# Designing a minibinder against an Acidilobus PAD1/JAB1 protein

The target is a putative metal-dependent protease of the PAD1/JAB1 superfamily from Acidilobus.

Target sequence: MKACEPLRLSRSLLEALSREASASGHEVVGFLLGVGCRALVVFPMENVASSSVEFLANPLDVVAAHNLAEALGLELIALYHSHPFGPAAPSSKDVEGMKWWPMTWLIVSAQGARAWRLAEGKAVEVPIELVA

Starting binder sequence: FFFDDDDEEIIRLLRKIFKYLSGSEKFSKRKFLSLLSRARSFIARRRNRFYRRFFFKLLSSISPEIKELLK

Computed backbone of the complex, before any changes:
Amino acid sequence: MKACEPLRLSRSLLEALSREASASGHEVVGFLLGVGCRALVVFPMENVASSSVEFLANPLDVVAAHNLAEALGLELIALYHSHPFGPAAPSSKDVEGMKWWPMTWLIVSAQGARAWRLAEGKAVEVPIELVA
Amino acid sequence: FFFDDDDEEIIRLLRKIFKYLSGSEKFSKRKFLSLLSRARSFIARRRNRFYRRFFFKLLSSISPEIKELLK
């Protein structure tokens, strides 16, 4: 299954992600649900590793995301998480996570959001296409 | 963690909302606002607190998109 490239999303969805990230002193995590690589809704998940430079999504939330996407006729098109004190670029820990979750990752920082995928063991930036 | 009959109506309303957001349905501001109001009503009446909180979180993530569409 191929990671979304480009990742298509609206400015309002990006603003919603920035607000979620800013309201938390910890890394937030979730999925973007959508169709044809266009993100339509944010599905926030509980980060059970809160207050660290790492995230670990609650497994029940991951199951719920899959079930809801199926029920709504949507796909899980990207995994997102925040770096409250770091750049919108994957850490070494994030790169290891991409091996287990080989999909587009959206990383949200105070400076903005950037999307990434794994290619030949390395993180490669994915274009973000702003849509209506 | 599975959807019951009450959840089916919320899911049905949300599917219609997503059709507008994806562009697969011709946009009508009046119909869209009615769908949102109905979805909020059904979610608010859910007794199961986990599902109620869950669906409100989901609907809240849709709301900013709607403000952009209504301009």

All structures and effects on binding described here are computed predictions, not measurements.

## Binder helices 1 and 3

The binder substitution Glu65Asn ranks worse than the starting design, which remains the incumbent, the best design so far. It shortens a side chain in helix 3 and removes its negative charge. Neither design docks reliably in the model, so no contact can explain the difference.

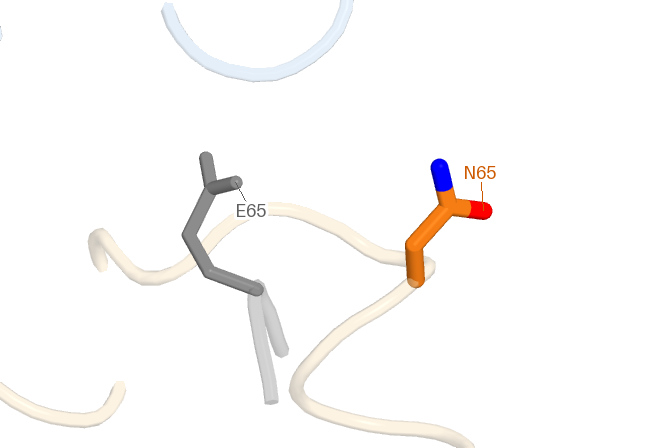
Glu65Asn, with the old binder overlaid on the new pose and no target residue near enough to draw; close-ups show old side chains in gray, new ones in orange and target residues in blue. Dashes in these pictures mark polar contacts in a single prediction; some don't hold up in repeat predictions, and the text doesn't count them.

Lys16Glu, in binder helix 1, is computed to be unfavorable. The charge reverses, but the binder's placement stays uncertain, so there is no evidence of repulsion from a particular target residue.

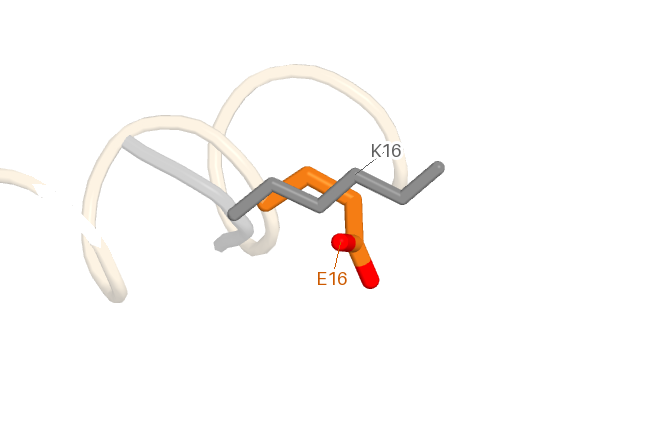
Lys16Glu, with no target residue close enough to show.

With Leu58His, the design ranks worse. A hydrophobic side chain in helix 3 becomes a more polar ring, and the binder still lacks a defined site.

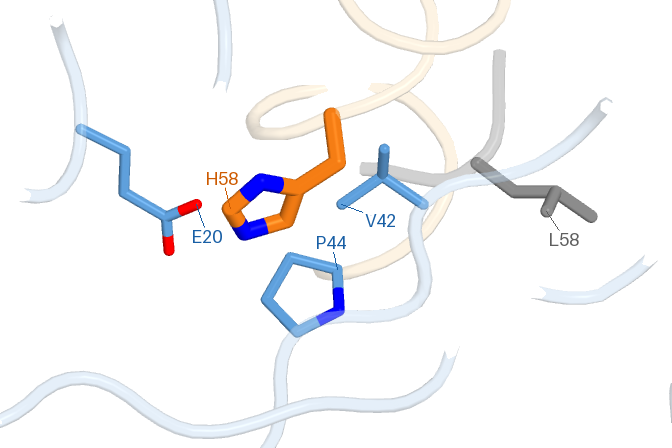
Leu58His near target Glu20, Val42 and Pro44, with the old binder overlaid on the new pose.

Phe18Tyr also ranks below the incumbent. The added hydroxyl in helix 1 would need water or a hydrogen-bonding partner, but the docking is too uncertain to show whether it finds either.

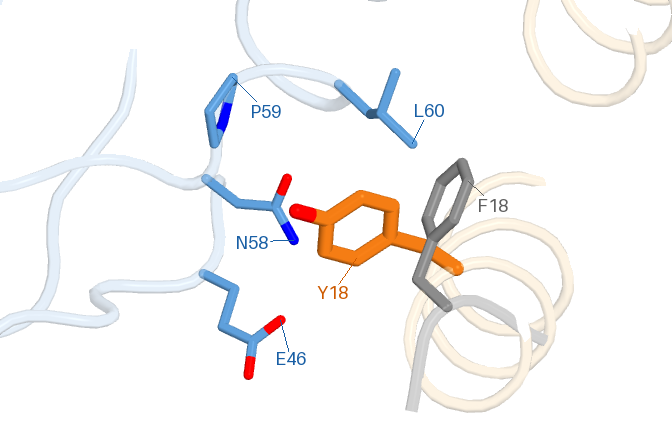
Phe18Tyr near target Glu46, Asn58, Pro59 and Leu60, with the old binder overlaid on the new pose.

The calculation disfavors Leu21Trp. Tryptophan offers helix 1 more surface to bury, yet no dependable fit emerges.

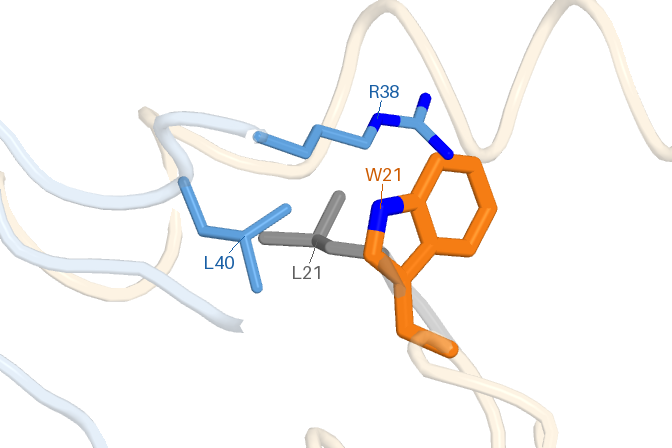
Leu21Trp beside target Arg38 and Leu40.

Glu65Tyr ranks worse. Like asparagine, tyrosine removes the charge at this position without settling the binder on the target.

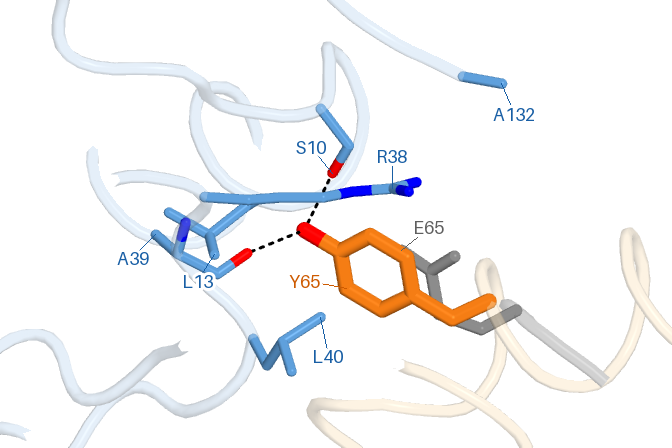
Glu65Tyr near target Ser10, Leu13, Arg38 and Leu40, with the old binder overlaid on the new pose.

## The binder's N-terminal loop and helices

The variant combining Phe1Met, Phe3Trp and Leu14Asn is computed to be unfavorable. It alters two hydrophobic loop residues and makes a helix 1 position polar. With the complex still ill defined, the loss cannot be assigned to any one substitution.

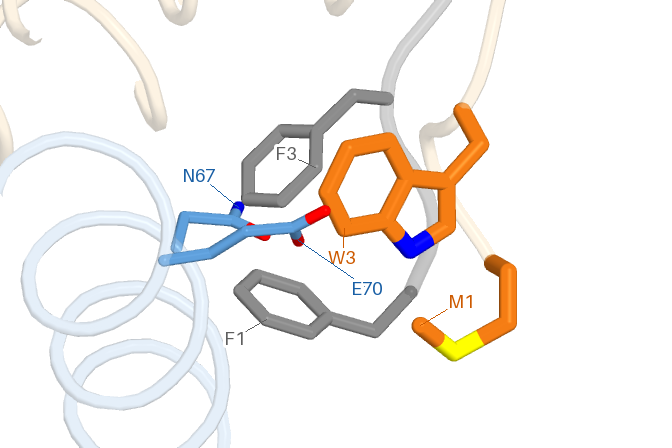
Phe3Trp and Phe1Met near target Asn67 and Glu70, with the old binder overlaid on the new pose.

Phe54Leu ranks worse. Helix 3 keeps a hydrophobic side chain but loses an aromatic ring, and there are no trustworthy contacts to show why that matters.

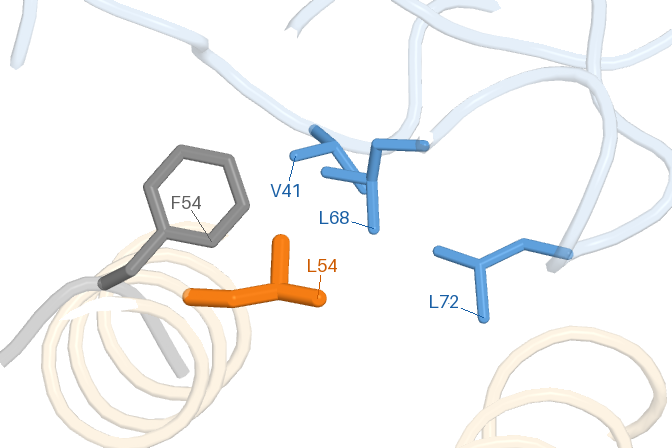
Phe54Leu near target Val41, Leu68 and Leu72, with the old binder overlaid on the new pose.

Together, Arg15Met, Ser22Tyr and Leu58Trp rank below the incumbent. They remove a positive charge and add two large rings, but this extra hydrophobic surface does not define a binding site.

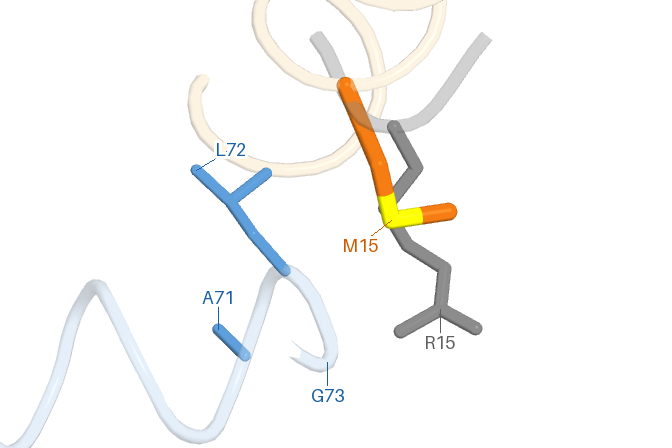
Arg15Met beside target Ala71, Leu72 and Gly73.

Arg15Glu, Phe54Tyr and Glu65Asp are computed to be unfavorable as a set. Helix 1 undergoes a charge reversal, while helix 3 gains a hydroxyl and keeps a shortened acid. The docking remains unresolved, as does each substitution's share in the outcome.

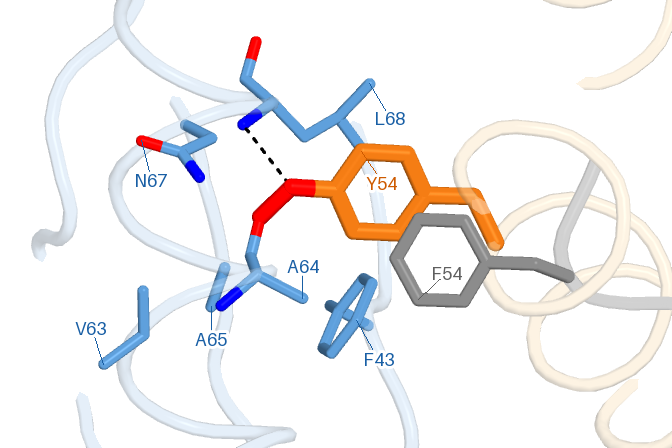
Phe54Tyr among target Phe43, Ala64, Asn67 and Leu68.

A variant carrying Phe18Ala, Leu58Ala and Pro64Gln ranks worse. Two hydrophobic side chains shrink to methyl groups, and a rigid proline becomes flexible and polar. Lost packing is conceivable, but neither design is placed well enough to confirm it.

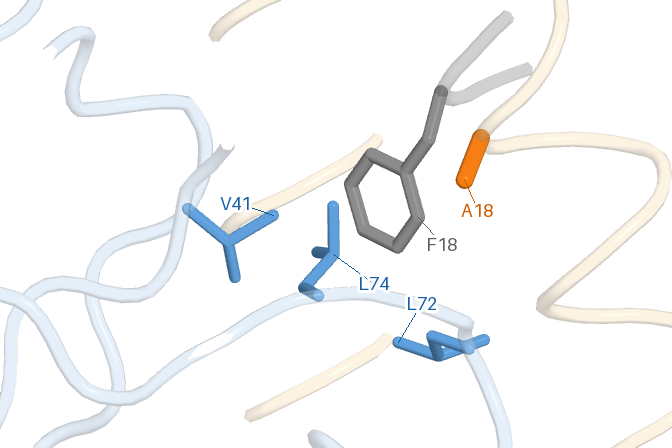
Phe18Ala facing target Val41, Leu72 and Leu74.

The ranking falls with Phe3Leu, Arg15Thr and Leu21Phe. The loop loses a ring, while helix 1 gains one and gives up a charge. Again there are no reliable contacts to interpret, and the starting design remains the incumbent.

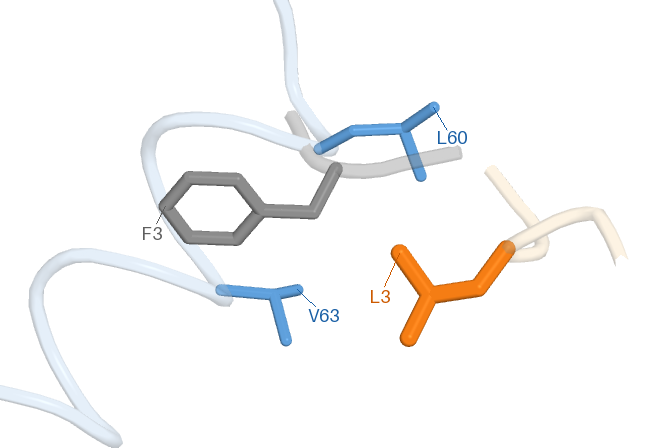
Phe3Leu near target Leu60 and Val63, with the old binder overlaid on the new pose.

Phe54Tyr, Glu65Asn and Leu69Ile together rank far better, and this variant becomes the incumbent. The binder now has a defined position. Its Tyr54 packs against target Phe43, Asp61, Ala64 and Leu68 and forms a hydrogen bond to Asp61. Tyrosine suits such a site, since the ring can cover hydrophobic surface while the hydroxyl can pair with a carboxylate. Binder Asn65 only grazes target Ser10, Ser12, Leu13 and Leu40, and binder Ile69 makes no persistent contact.

It is tempting to credit Tyr54, but no variant isolates it. Phe54Tyr ranked worse alongside Arg15Glu and Glu65Asp, Glu65Asn ranked worse alone, and Leu69Ile is untested by itself. The gain belongs to the combination.

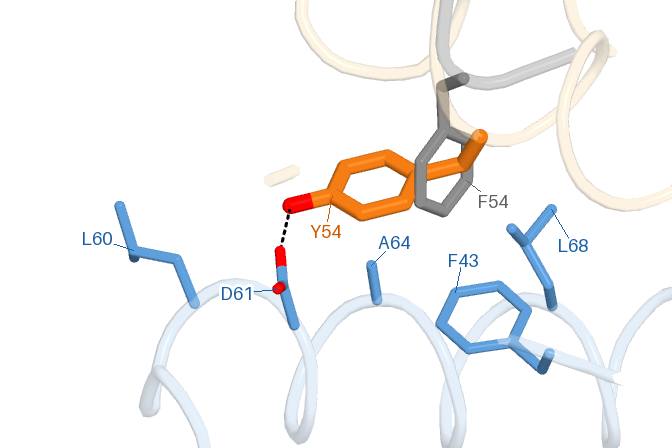
Phe54Tyr with target Phe43, Leu60, Asp61, Ala64 and Leu68.

## The edge near target Leu60 and Asn67

Phe1Met ranks better and is carried into the incumbent. Binder Phe1 packed against target Leu60, whereas Met1 makes a backbone hydrogen bond with target Asn67. Such a bond does not require methionine, so the more flexible side chain may simply let the terminus settle differently. The same substitution belonged to an unfavorable variant earlier, but there it had two companions and a different background.

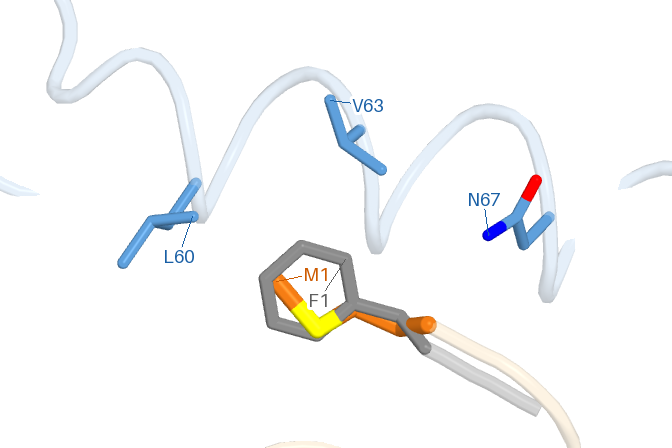
Phe1Met near target Leu60, Val63 and Asn67.

## The patch at target Val41, Leu72 and Leu74

Phe18Leu is computed to be unfavorable, so the incumbent keeps its phenylalanine. That ring touches target Val41, Leu72 and Leu74, while leucine reaches only the latter two. The variant ranks worse despite new contacts elsewhere, from binder Ser22 to target Leu40 and from binder Leu58 to target Phe43.

A likely reading is that this hydrophobic patch needs a broad, nonpolar ring to span it. The earlier losses with tyrosine and alanine agree, though both came from poorly docked designs and alanine was one of three substitutions.

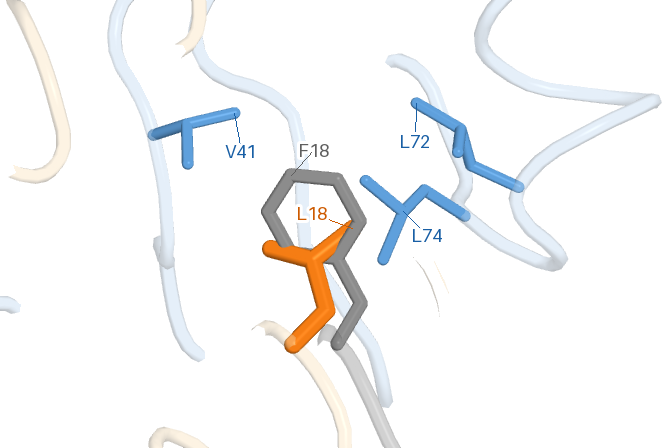
Phe18Leu facing target Val41, Leu72 and Leu74.

## The target helix bearing Ser12, Leu13 and Ala16

With Pro64Ile, the design ranks better and becomes the incumbent. Binder Pro64 only brushed target Ser12, but Ile64 packs against Ser12, Leu13 and Ala16. The branched hydrocarbon probably covers this helical face more fully. Removing proline may also relax binder helix 3, although that alone did not rescue the earlier variant containing Gln64.

The effects spread beyond position 64. Binder Phe18 and Leu21 gain packing against target Leu40, and binder Asn65 gains a hydrogen bond to target Ser10, while binder Lys57 stops packing against target Pro44. The improvement may therefore partly reflect a reseating of the whole binder.

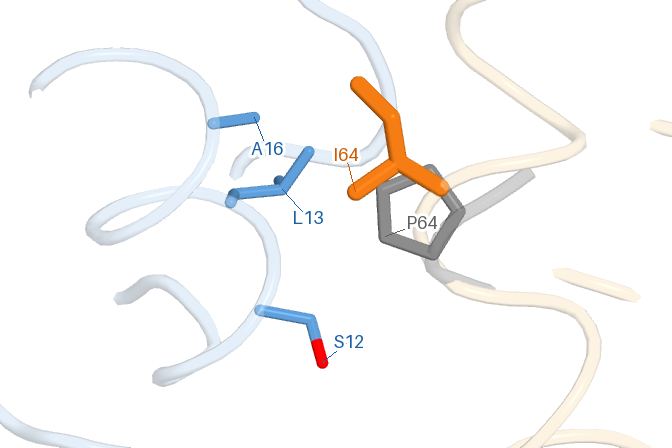
Pro64Ile against target Ser12, Leu13 and Ala16.

## The assembled interface

The best design overall carries Phe1Met, Phe54Tyr, Pro64Ile, Glu65Asn and Leu69Ile. It ranks far better than the start, and its interface is predicted with confidence.

Final binder sequence: MFFDDDDEEIIRLLRKIFKYLSGSEKFSKRKFLSLLSRARSFIARRRNRFYRRYFFKLLSSISINIKEILK

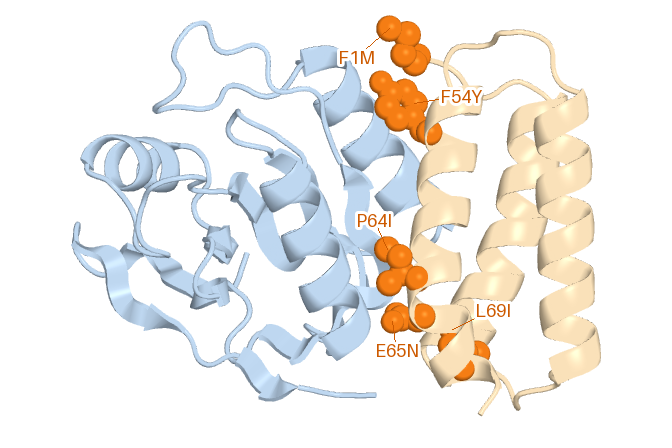
The final complex, with the target in pale blue, the binder in pale orange and the side chains that differ from the start as orange spheres.

The predictions favor a binder that covers the target's hydrophobic surface with two helices. From helix 3, Tyr54 supplies a ring for target Phe43, Ala64 and Leu68 and a hydrogen bond for Asp61, while Ile64 supplies aliphatic bulk for target Leu13 and Ala16. From helix 1, Phe18 spans target Leu40, Val41, Leu72 and Leu74, flanked by binder Ile11, Leu14 and Leu21. Binder Phe3, Phe50, Tyr51 and Phe55 add aromatic cover along the target helix running from Leu60 to Ala71.

Polar groups complete the modelled fit. Binder Arg53 forms a salt bridge with target Asp61, and binder Tyr51 and Asn65 form hydrogen bonds to target Asn67 and Ser10, respectively. Binder Arg15, Lys57 and Ser61 bond to the target backbone at Ala71, Pro44 and Val42, in that order. Most of these supporting roles rest on the structure alone, without a substitution that isolates them.

The predictions argue against shrinking binder Phe18, keeping proline at position 64, or adding bulky rings without a surface to receive them. They favor hydrophobic side chains sized to each patch, with hydrogen-bonding partners at its edges and Tyr54, Asn65 and Ile69 kept together.